Editing a nanobody against an Enterococcus beta-lactamase domain protein

The target is a class A beta-lactamase catalytic domain-containing protein from Enterococcus: MGKDDLRVAIKPILENYQTTLEMGLWIGTPTECLVDYQSQKSFSAASISKLVLYAYYLEQINEEKIDPQQLIGVNAVDLTGGAGVIRLFPQKKGWTISELLTAMIAVSDNTATNVLLDLVGLPTLQAWIQEPEIQFERYMMRPIKDKENRLTPSAAAKLLLRCVKREEAALGFSPLNQQQFQEGLAGNFAETAQPACRIFNKTGRLDRIEHDVAYLQANETTIIIAAFSYDKTGSGQGISWLREIGQTVYQQYF

The starting nanobody, numbered sequentially rather than by an antibody scheme, is: DVQLVESGGGLVQPGGSLRLSCVASGFTLSLYRMGWVRQAPGKGLEWVSDIYTLGGSVYADSVKGRFAISRDNAKNTLYLQMNRLKPEDTAVYYCARHSRYTDAGDLAALDIAGQGTQVTVSS

Here is the predicted structure of the unmutated complex.
């Protein structure tokens, strides 16, 4: 039941997908790496980058530098396309920072993300980032030539662990455990495994990109998975790969 | 009506200091990214500094380490503390409100600006 058993189970999965997917994978506990497959490889982050901004806000809230109950104005000019729910409520003009953070994490809300980012500013976030594996270069839904939000699987795993450990103290609840997009790593077990196995995750989806980072906990067992893929052929196999990885880990440890 | 009114300019010797003030009316200054730009005689606008609503401050390389942007939310006022002034700092200084979702220093993204205050650095 050790990491050799997990590595043996994971290896055929990686081999089966390597002609269609560029893959990066980190699996471990809070204290130990169990599987490392290109976990230092830089990928376009898609919405996984929202964990970077989330970590910044959690730190600032826990240090009492930002009030999570502060009301923020959101008007028509702030609304951003893509994922989220805030743009569906144009008559609600005020949202607390806690509400914006919740929408950003639980439903990957792009309006919330861009509002939160603009409040602190890209230069502030960039100066705070000390990890060379993390680049945050642009707003959601606003592509810029030669600039992209980038992350590695190993950095994403560390970010998720940091956020899981801090969010309840900061906010009084867990947006990551209220995640609405559980179709990736937990896609084959989330409905039946909860509440006994707690699932904290953040997805990233864009053209040819399927990423998921998950923290799974039941009893005394905690496993973290950061799984990133780029679909080299347009096969659509990214989600199947995520589910196969997640199911293998779940069967082994839960 | 939204309005920005700058003050605190004047004549100062090289190496001296000045503090500029900018009083906002018609809007809550602390809810916006605010900044300073300047225009030297016969030249175009030059970005000086921005301060973000919940974040830090950023500066042009030419003023970094010498100037400090700040605000007082209770007075709805933005400040620019200018130290170790040089003749090259001679300009009309404008307080500005920025459009959202733009790069720091994007002069095309200015939403509202004041009428300016003259700073002259001369021996």
């Amino acid at each position: 039941m050790g990491k050799d058993d997990l590595r043996v189970a994971i290896k055929p999965i990686l081999e089966n997908y390597q002609t269609t997917l560029e893959m990066g994978l980190w699996i471990g506990t809070p204290t130990e790496c169990l599987v490392d497959y290109q976990s230092q490889k830089s990928f376009s982050a898609a919405s996984i980058s929202k964990l970077v901004l989330y970590a910044y806000y959690l730190e600032q809230i826990n240090e009492e530098k930002i009030d999570p109950q502060q009301l923020i104005g959101v008007n028509a000019v702030d609304l951003t396309g893509g994922a989220g729910v805030i743009r569906l409520f144009p008559q609600k003009k005020g949202w607390t920072i806690s509400e914006l953070l919740t929408a950003m994490i639980a439903v990957s809300d792009n309006t919330a993300t861009n509002v939160l980012l603009d409040l602190v500013g890209l230069p502030t976030l960039q100066a705070w980032i000390q990890e060379p594996e993390i680049q945050f270069e642009r707003y959601m839904m606003r592509p810029i030539k030669d600039k992209e939000n980038r992350l590695t699987p190993s950095a994403a795993a560390k970010l998720l662990l940091r956020c899981v450990k801090r969010e309840e103290a900061a906010l009084g609840f867990s947006p990551l455990n209220q995640q609405q997009f559980q179709e990736g790593l937990a896609g084959n077990f989330a409905e039946t495994a909860q509440p006994a196995c707690r699932i904290f995750n953040k997805t990233g989806r864009l053209d040819r990109i399927e990423h998921d980072v998950a923290y799974l906990q039941a009893n005394e067992t905690t496993i973290i998975i950061a799984a990133f893929s780029y679909d080299k052929t347009g096969s659509g196999q990214g989600i199947s790969w995520l589910r196969e990885i997640g199911q293998t880990v779940y069967q082994q440890y839960f | 009506d939204v309005q920005l009114v700058e003050s605190g300019g004047g004549l100062v010797q090289p190496g001296g200091s000045l503090r500029l003030s900018c009083v906002a009316s018609g809007f809550t200054l602390s809810l916006y990214r605010m900044g300073w730009v300047r225009q030297a005689p016969g030249k175009g606008l030059e970005w000086v500094s921005d301060i973000y609503t919940l974040g830090g401050s950023v500066y042009a390389d030419s003023v970094k380490g010498r100037f400090a942007i700040s605000r007082d939310n209770a007075k709805n006022t933005l400040y620019l503390q200018m130290n170790r002034l040089k003749p090259e700092d001679t300009a009309v200084y404008y307080c500005a409100r920025h459009s959202r979702y733009t790069d720091a220093g994007d002069l095309a993204a200015l939403d509202i600006a004041g009428q300016g205050t003259q700073v002259t650095v001369s021996s």

Every structure and effect described here comes from a computed prediction of the interface, not from measurement.

The first step is T53A. The binder's Thr53 rests against target Leu119, and their backbones share a hydrogen bond. The edit gives a better predicted binder, which becomes the current lead. Ala53 keeps the bond without the packing. Binder Leu54 gains a backbone hydrogen bond to target Tyr56 and contact with Tyr57, while binder Tyr101 loses a backbone bond to target Arg142. A smaller side chain may let the loop settle more comfortably.

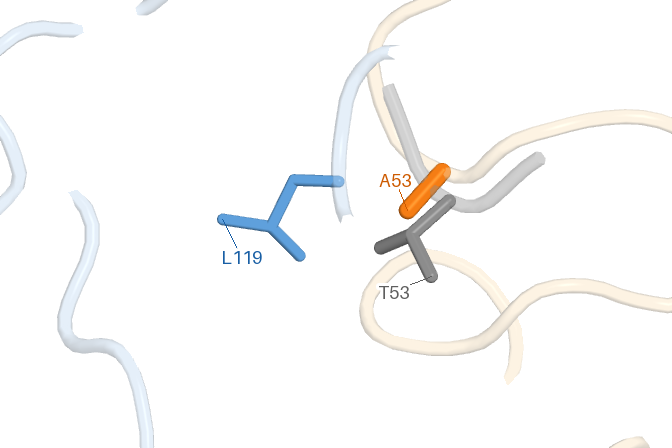
T53A beside target Leu119, with the old side chain in gray, the new one in orange and the target in blue. These views use one predicted model apiece and draw its polar contacts as dashes; the text follows the consensus of the predictions, so the two can differ.

Next come S30N, A53L, Y101S and T102L. Ser30 grazes target Gln70, Ala53 bonds to Leu119, and Thr102 brushes Asp118. Tyr101 hydrogen-bonds to target Asp78 and Asp118 and lies against Asn114, Tyr139 and Arg142. Predicted binding is far weaker, and the edits are dropped. Ser101 hardly reaches Asp118, although Leu102 picks up Tyr139 and Arg142. Losing the tyrosine's broad contact is a likely cause, but the four edits cannot be separated.

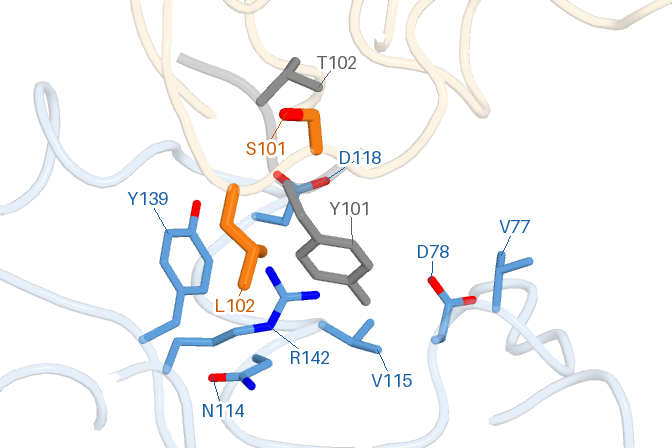
Y101S and T102L near target Asp78, Asp118, Tyr139 and Arg142.

The third step combines L31V, Y52S, L54Y and Y101E. Leu31 touches target Gln70, Tyr52 covers Val120, Gly121 and Pro123, Leu54 meets Tyr57, Ile66 and Leu119, and Tyr101 sits by Asp78 and Asp118. The modelled interface deteriorates sharply, so the current lead stays. No reliable pose emerges to explain why, though a glutamate beside two target aspartates would plausibly be repelled.

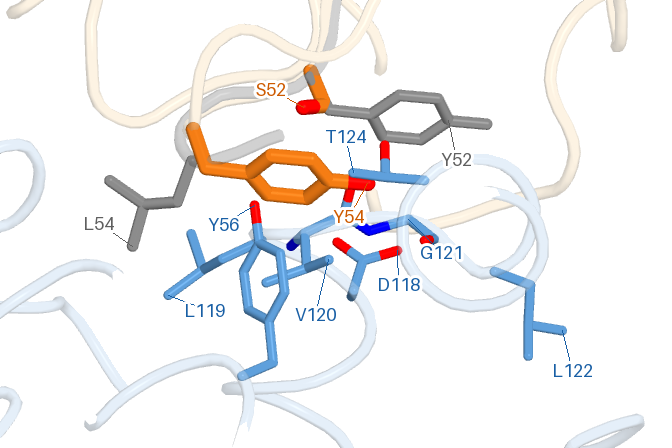
L54Y and Y52S laid onto the earlier pose, near target Tyr56, Leu119, Val120 and Gly121.

A109G changes a binder residue with no stable target contact. Predicted binding is stronger, and the edit joins T53A in the current lead. Gly109 makes no lasting contact either, so the contacts do not explain the gain.

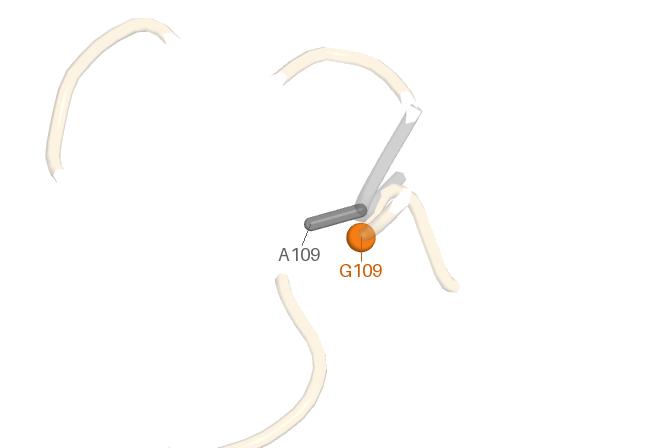
A109G, with no target residue close enough to draw.

Step five brings S30G, L54M, D103E and L110I. Of the old residues, only Leu54 consistently engages the target, leaning on Tyr57, Ile66 and Leu119 and bonding through its backbone to Tyr56 and Leu119. The modelled interface improves, and all four edits carry forward. Met54 keeps both bonds and trades Tyr57 for Val120, while Glu103 just reaches target Ile144. Binder Arg100 gains a salt bridge to target Asp118, and binder Tyr101 adds contact with Val115 and shifts its Asp78 hydrogen bond to that residue's backbone. Flexible methionine may suit this hydrophobic patch, but no single edit can take the credit.

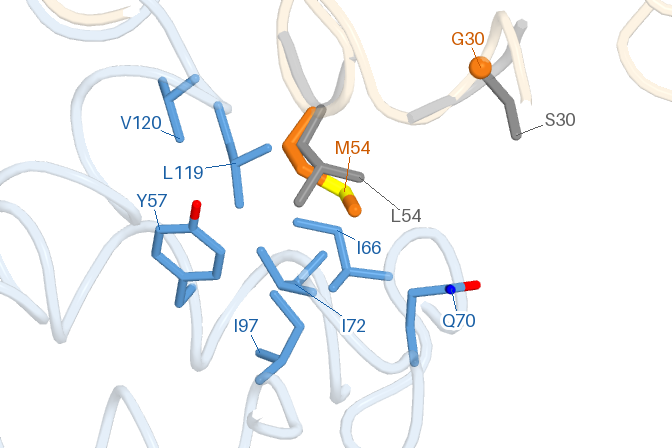
L54M and S30G, with target Tyr57, Ile66, Gln70, Leu119 and Val120.

L31Q, Y52F, G55T and Y101L follow. Leu31 contacts target Gln70, Tyr52 lies over Val120, Gly121 and Pro123, Gly55 skims the surface near Thr124, and Tyr101 fills the site around Asp78 and Asp118. This variant is predicted to bind much more weakly and is set aside. Phe52 preserves the packing, and Gln31 and Thr55 add hydrogen bonds, but Leu101 makes only glancing contacts. Binder Met54 and Gly56 also lose their backbone bonds to target Tyr56 and Thr124. The new bonds apparently cannot offset these losses.

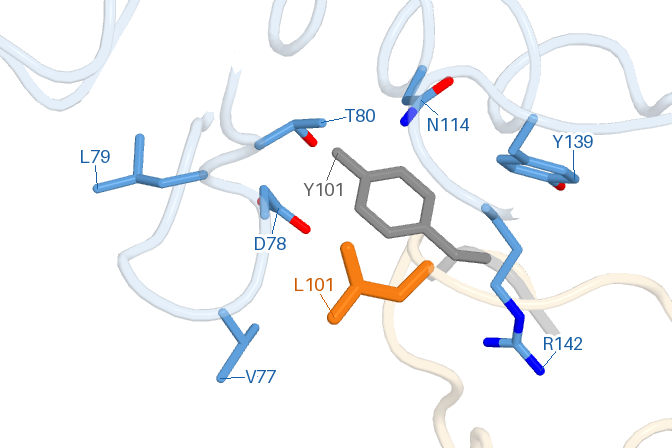
Y101L among target Asp78, Thr80, Tyr139 and Arg142.

Y101I alone replaces the tyrosine that bonds to target Asp78 and Asp118 and touches Asn114, Val115, Tyr139 and Arg142. The result is a poorer predicted binder, so tyrosine stays. Ile101 touches the same residues and forms backbone hydrogen bonds to Asp78 and Arg142, but the bond to Asp118 is gone, and binder Met54 loses target Tyr56 and Ile66. A flat ring with a hydroxyl probably suits this largely polar site better than a branched hydrocarbon does.

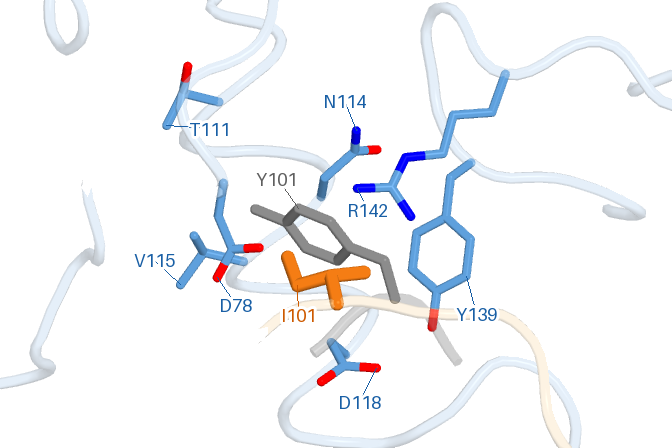
Y101I with target Asp78, Asn114, Val115, Asp118, Tyr139 and Arg142.

Step eight is R100G. The binder's Arg100 forms salt bridges with target Asp78 and Asp118, hydrogen-bonds to the backbone of Gly73 and lies along Val115. Predicted binding is much weaker, and the edit is discarded. Gly100 has no stable contact and the pose shifts, with binder Arg33 now pairing with Asp118. The likely cost is the loss of a positive charge that serves both aspartates.

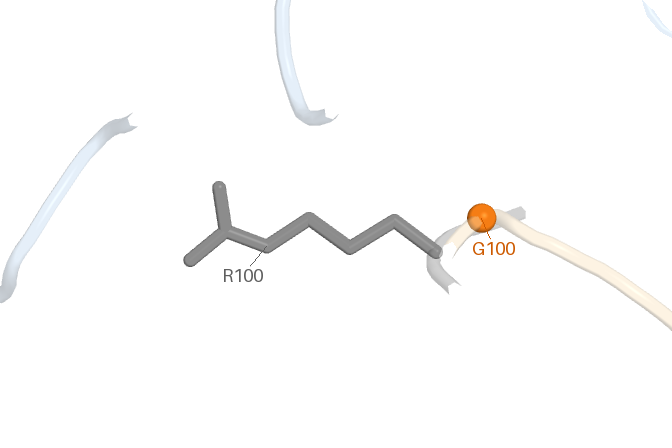
R100G with the old binder laid onto the new pose and no target residue near enough to draw.

R100S puts a small polar residue in place of the same aspartate-bridging arginine. The modelled interface deteriorates greatly, leaving the current lead unchanged. Ser100 holds no target residue, the nanobody moves, and its Ala53 loses the backbone bond to target Leu119. Serine can donate a hydrogen bond, but seems to lack the necessary reach and charge.

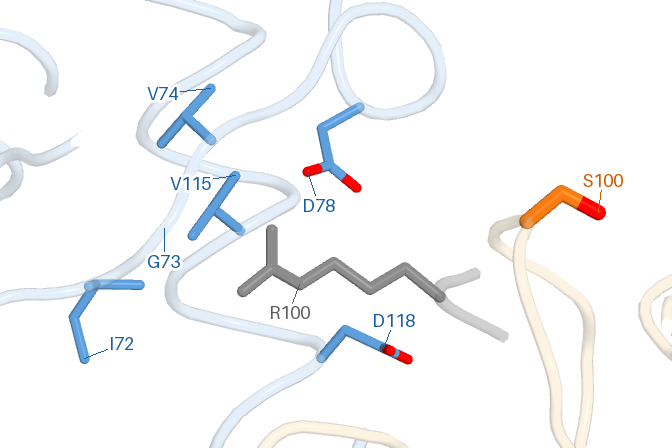
R100S with target Gly73, Asp78, Val115 and Asp118.

A53F changes the alanine whose only contact is its backbone bond to target Leu119. It makes a far poorer predicted binder and is not kept. Phe53 presses against target Gln70, Ile72 and Leu119, but its backbone bond disappears, as do those from binder Met54 to target Tyr56 and binder Gly56 to target Thr124. The ring may prop the loop away from its partners.

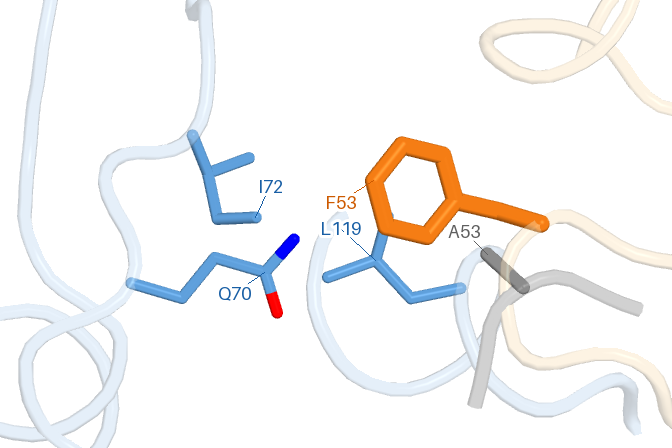
A53F beside target Gln70, Ile72 and Leu119.

A53P places proline at that same position, where alanine bonds to target Leu119. Predicted binding is weaker, and alanine remains. Pro53 touches Leu119 without the hydrogen bond, and the loop's bonds to target Tyr56 and Thr124 are again lost. Proline has no backbone NH and restricts loop shape, either of which could be responsible.

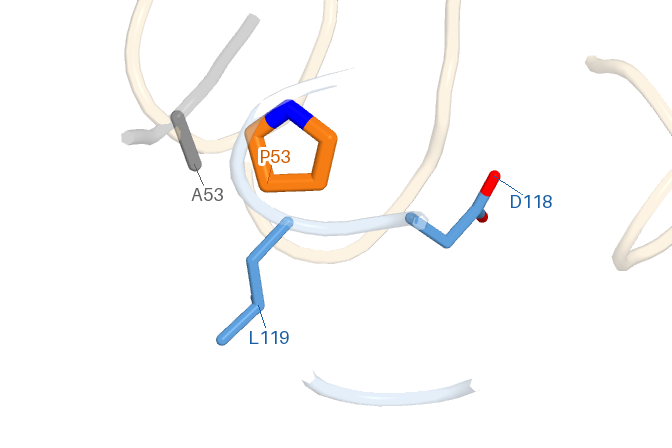
A53P next to target Asp118 and Leu119.

Step twelve joins A53R, M54L, V58E and R100G. Ala53 and Met54 bond to target Leu119, with Met54 also reaching Tyr56, Ile66 and Val120. Val58 touches target Pro123, and Arg100 bridges the two aspartates. The combination is predicted to bind far more weakly and is dropped. In a shifted pose, Arg53 touches Leu119 without the backbone bond, Leu54 lacks the Tyr56 and Ile66 contacts, Glu58 still meets Pro123, and Gly100 has no steady partner. R100G was very costly alone and could suffice here, leaving the other edits' effects unclear.

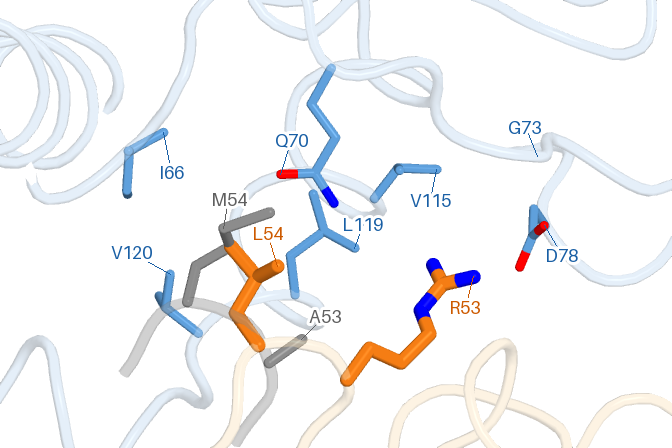
M54L and A53R near target Ile66, Gln70, Leu119 and Val120.

E103L alters a binder glutamate that only brushes target Ile144. The modelled interface deteriorates markedly, so Glu103 is retained. Leu103 settles against target Ile144 and Lys147, while binder Leu31, Met54 and Gly56 lose their respective links to target Gln70, Tyr56 and Thr124. The new packing may draw the nanobody away from those contacts.

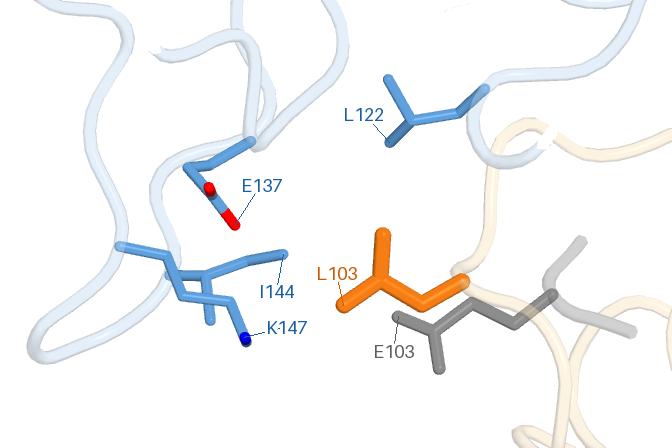
E103L with target Ile144 and Lys147.

Y52N exchanges the ring lying across target Val120, Gly121 and Pro123 for a short amide. This is a much poorer predicted binder, and the current lead stands. The variant cannot be placed reliably, so its contacts are unknown. Since phenylalanine kept this packing in step six, a broad ring is probably what the surface favors.

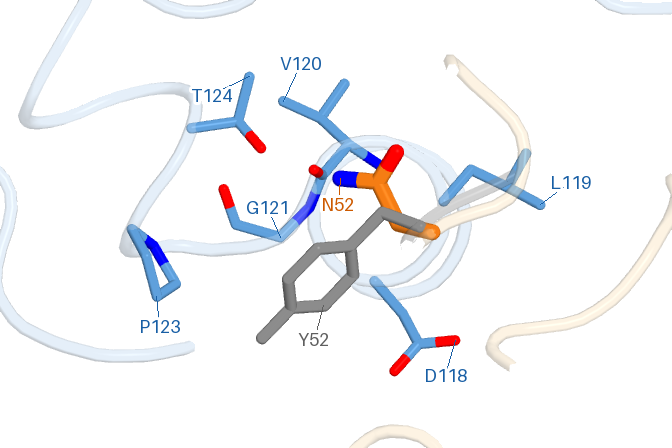
Y52N laid onto the earlier pose, by target Val120, Gly121 and Pro123.

R100H substitutes histidine for the arginine paired with target Asp78 and Asp118. Predicted binding is far weaker, and the edit is rejected. His100 makes no lasting contact, the pose shifts, and binder Arg33 again takes up Asp118. Histidine is shorter and mostly uncharged at neutral pH, so, like glycine and serine, it probably cannot bridge the two acids.

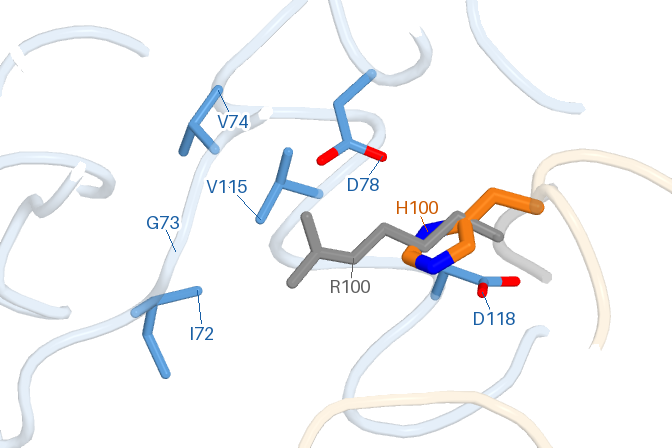
R100H near target Gly73, Asp78, Val115 and Asp118.

The best design overall comes from step five and carries S30G, T53A, L54M, D103E, A109G and L110I. It is a far better predicted binder than the start, with a confidently modelled interface.

Its sequence is: DVQLVESGGGLVQPGGSLRLSCVASGFTLGLYRMGWVRQAPGKGLEWVSDIYAMGGSVYADSVKGRFAISRDNAKNTLYLQMNRLKPEDTAVYYCARHSRYTEAGDLAGIDIAGQGTQVTVSS

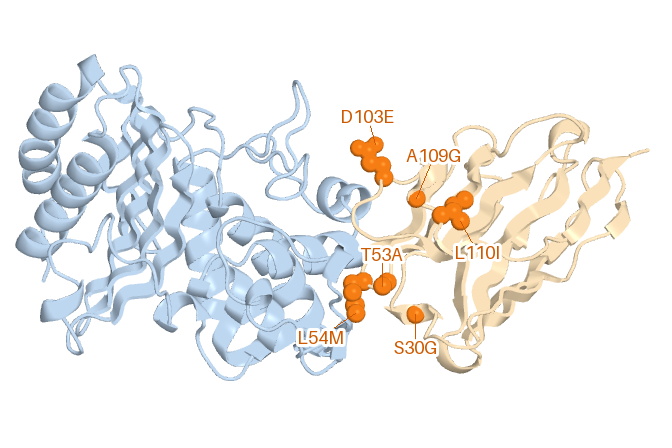
The final complex, with the target in pale blue, the binder in pale orange and side chains that differ from the start as orange spheres.

Against this target, the predictions favor two anchoring regions. One is the binder's Arg100 and Tyr101: a long, positive side chain bridging target Asp78 and Asp118, and a hydrogen-bonding aromatic spread over Asn114, Val115, Tyr139 and Arg142. The other is the binder's stretch from 52 to 58. It does best with an aromatic ring at 52 over target Val120, Gly121 and Pro123, a small alanine at 53, and a hydrophobic residue such as methionine at 54 against Ile66 and Leu119. Its backbone bonds to target Tyr56, Leu119 and Thr124, while binder Val58 and Leu31 add packing.

The predictions disfavor short or neutral residues at 100, loss of the ring at 52 or 101, bulk or proline at 53, and leucine at 103. Nor do they reward new contacts for their own sake: added packing and the salt bridge from binder Arg33 repeatedly accompany weaker predicted binding when the existing anchors are disturbed.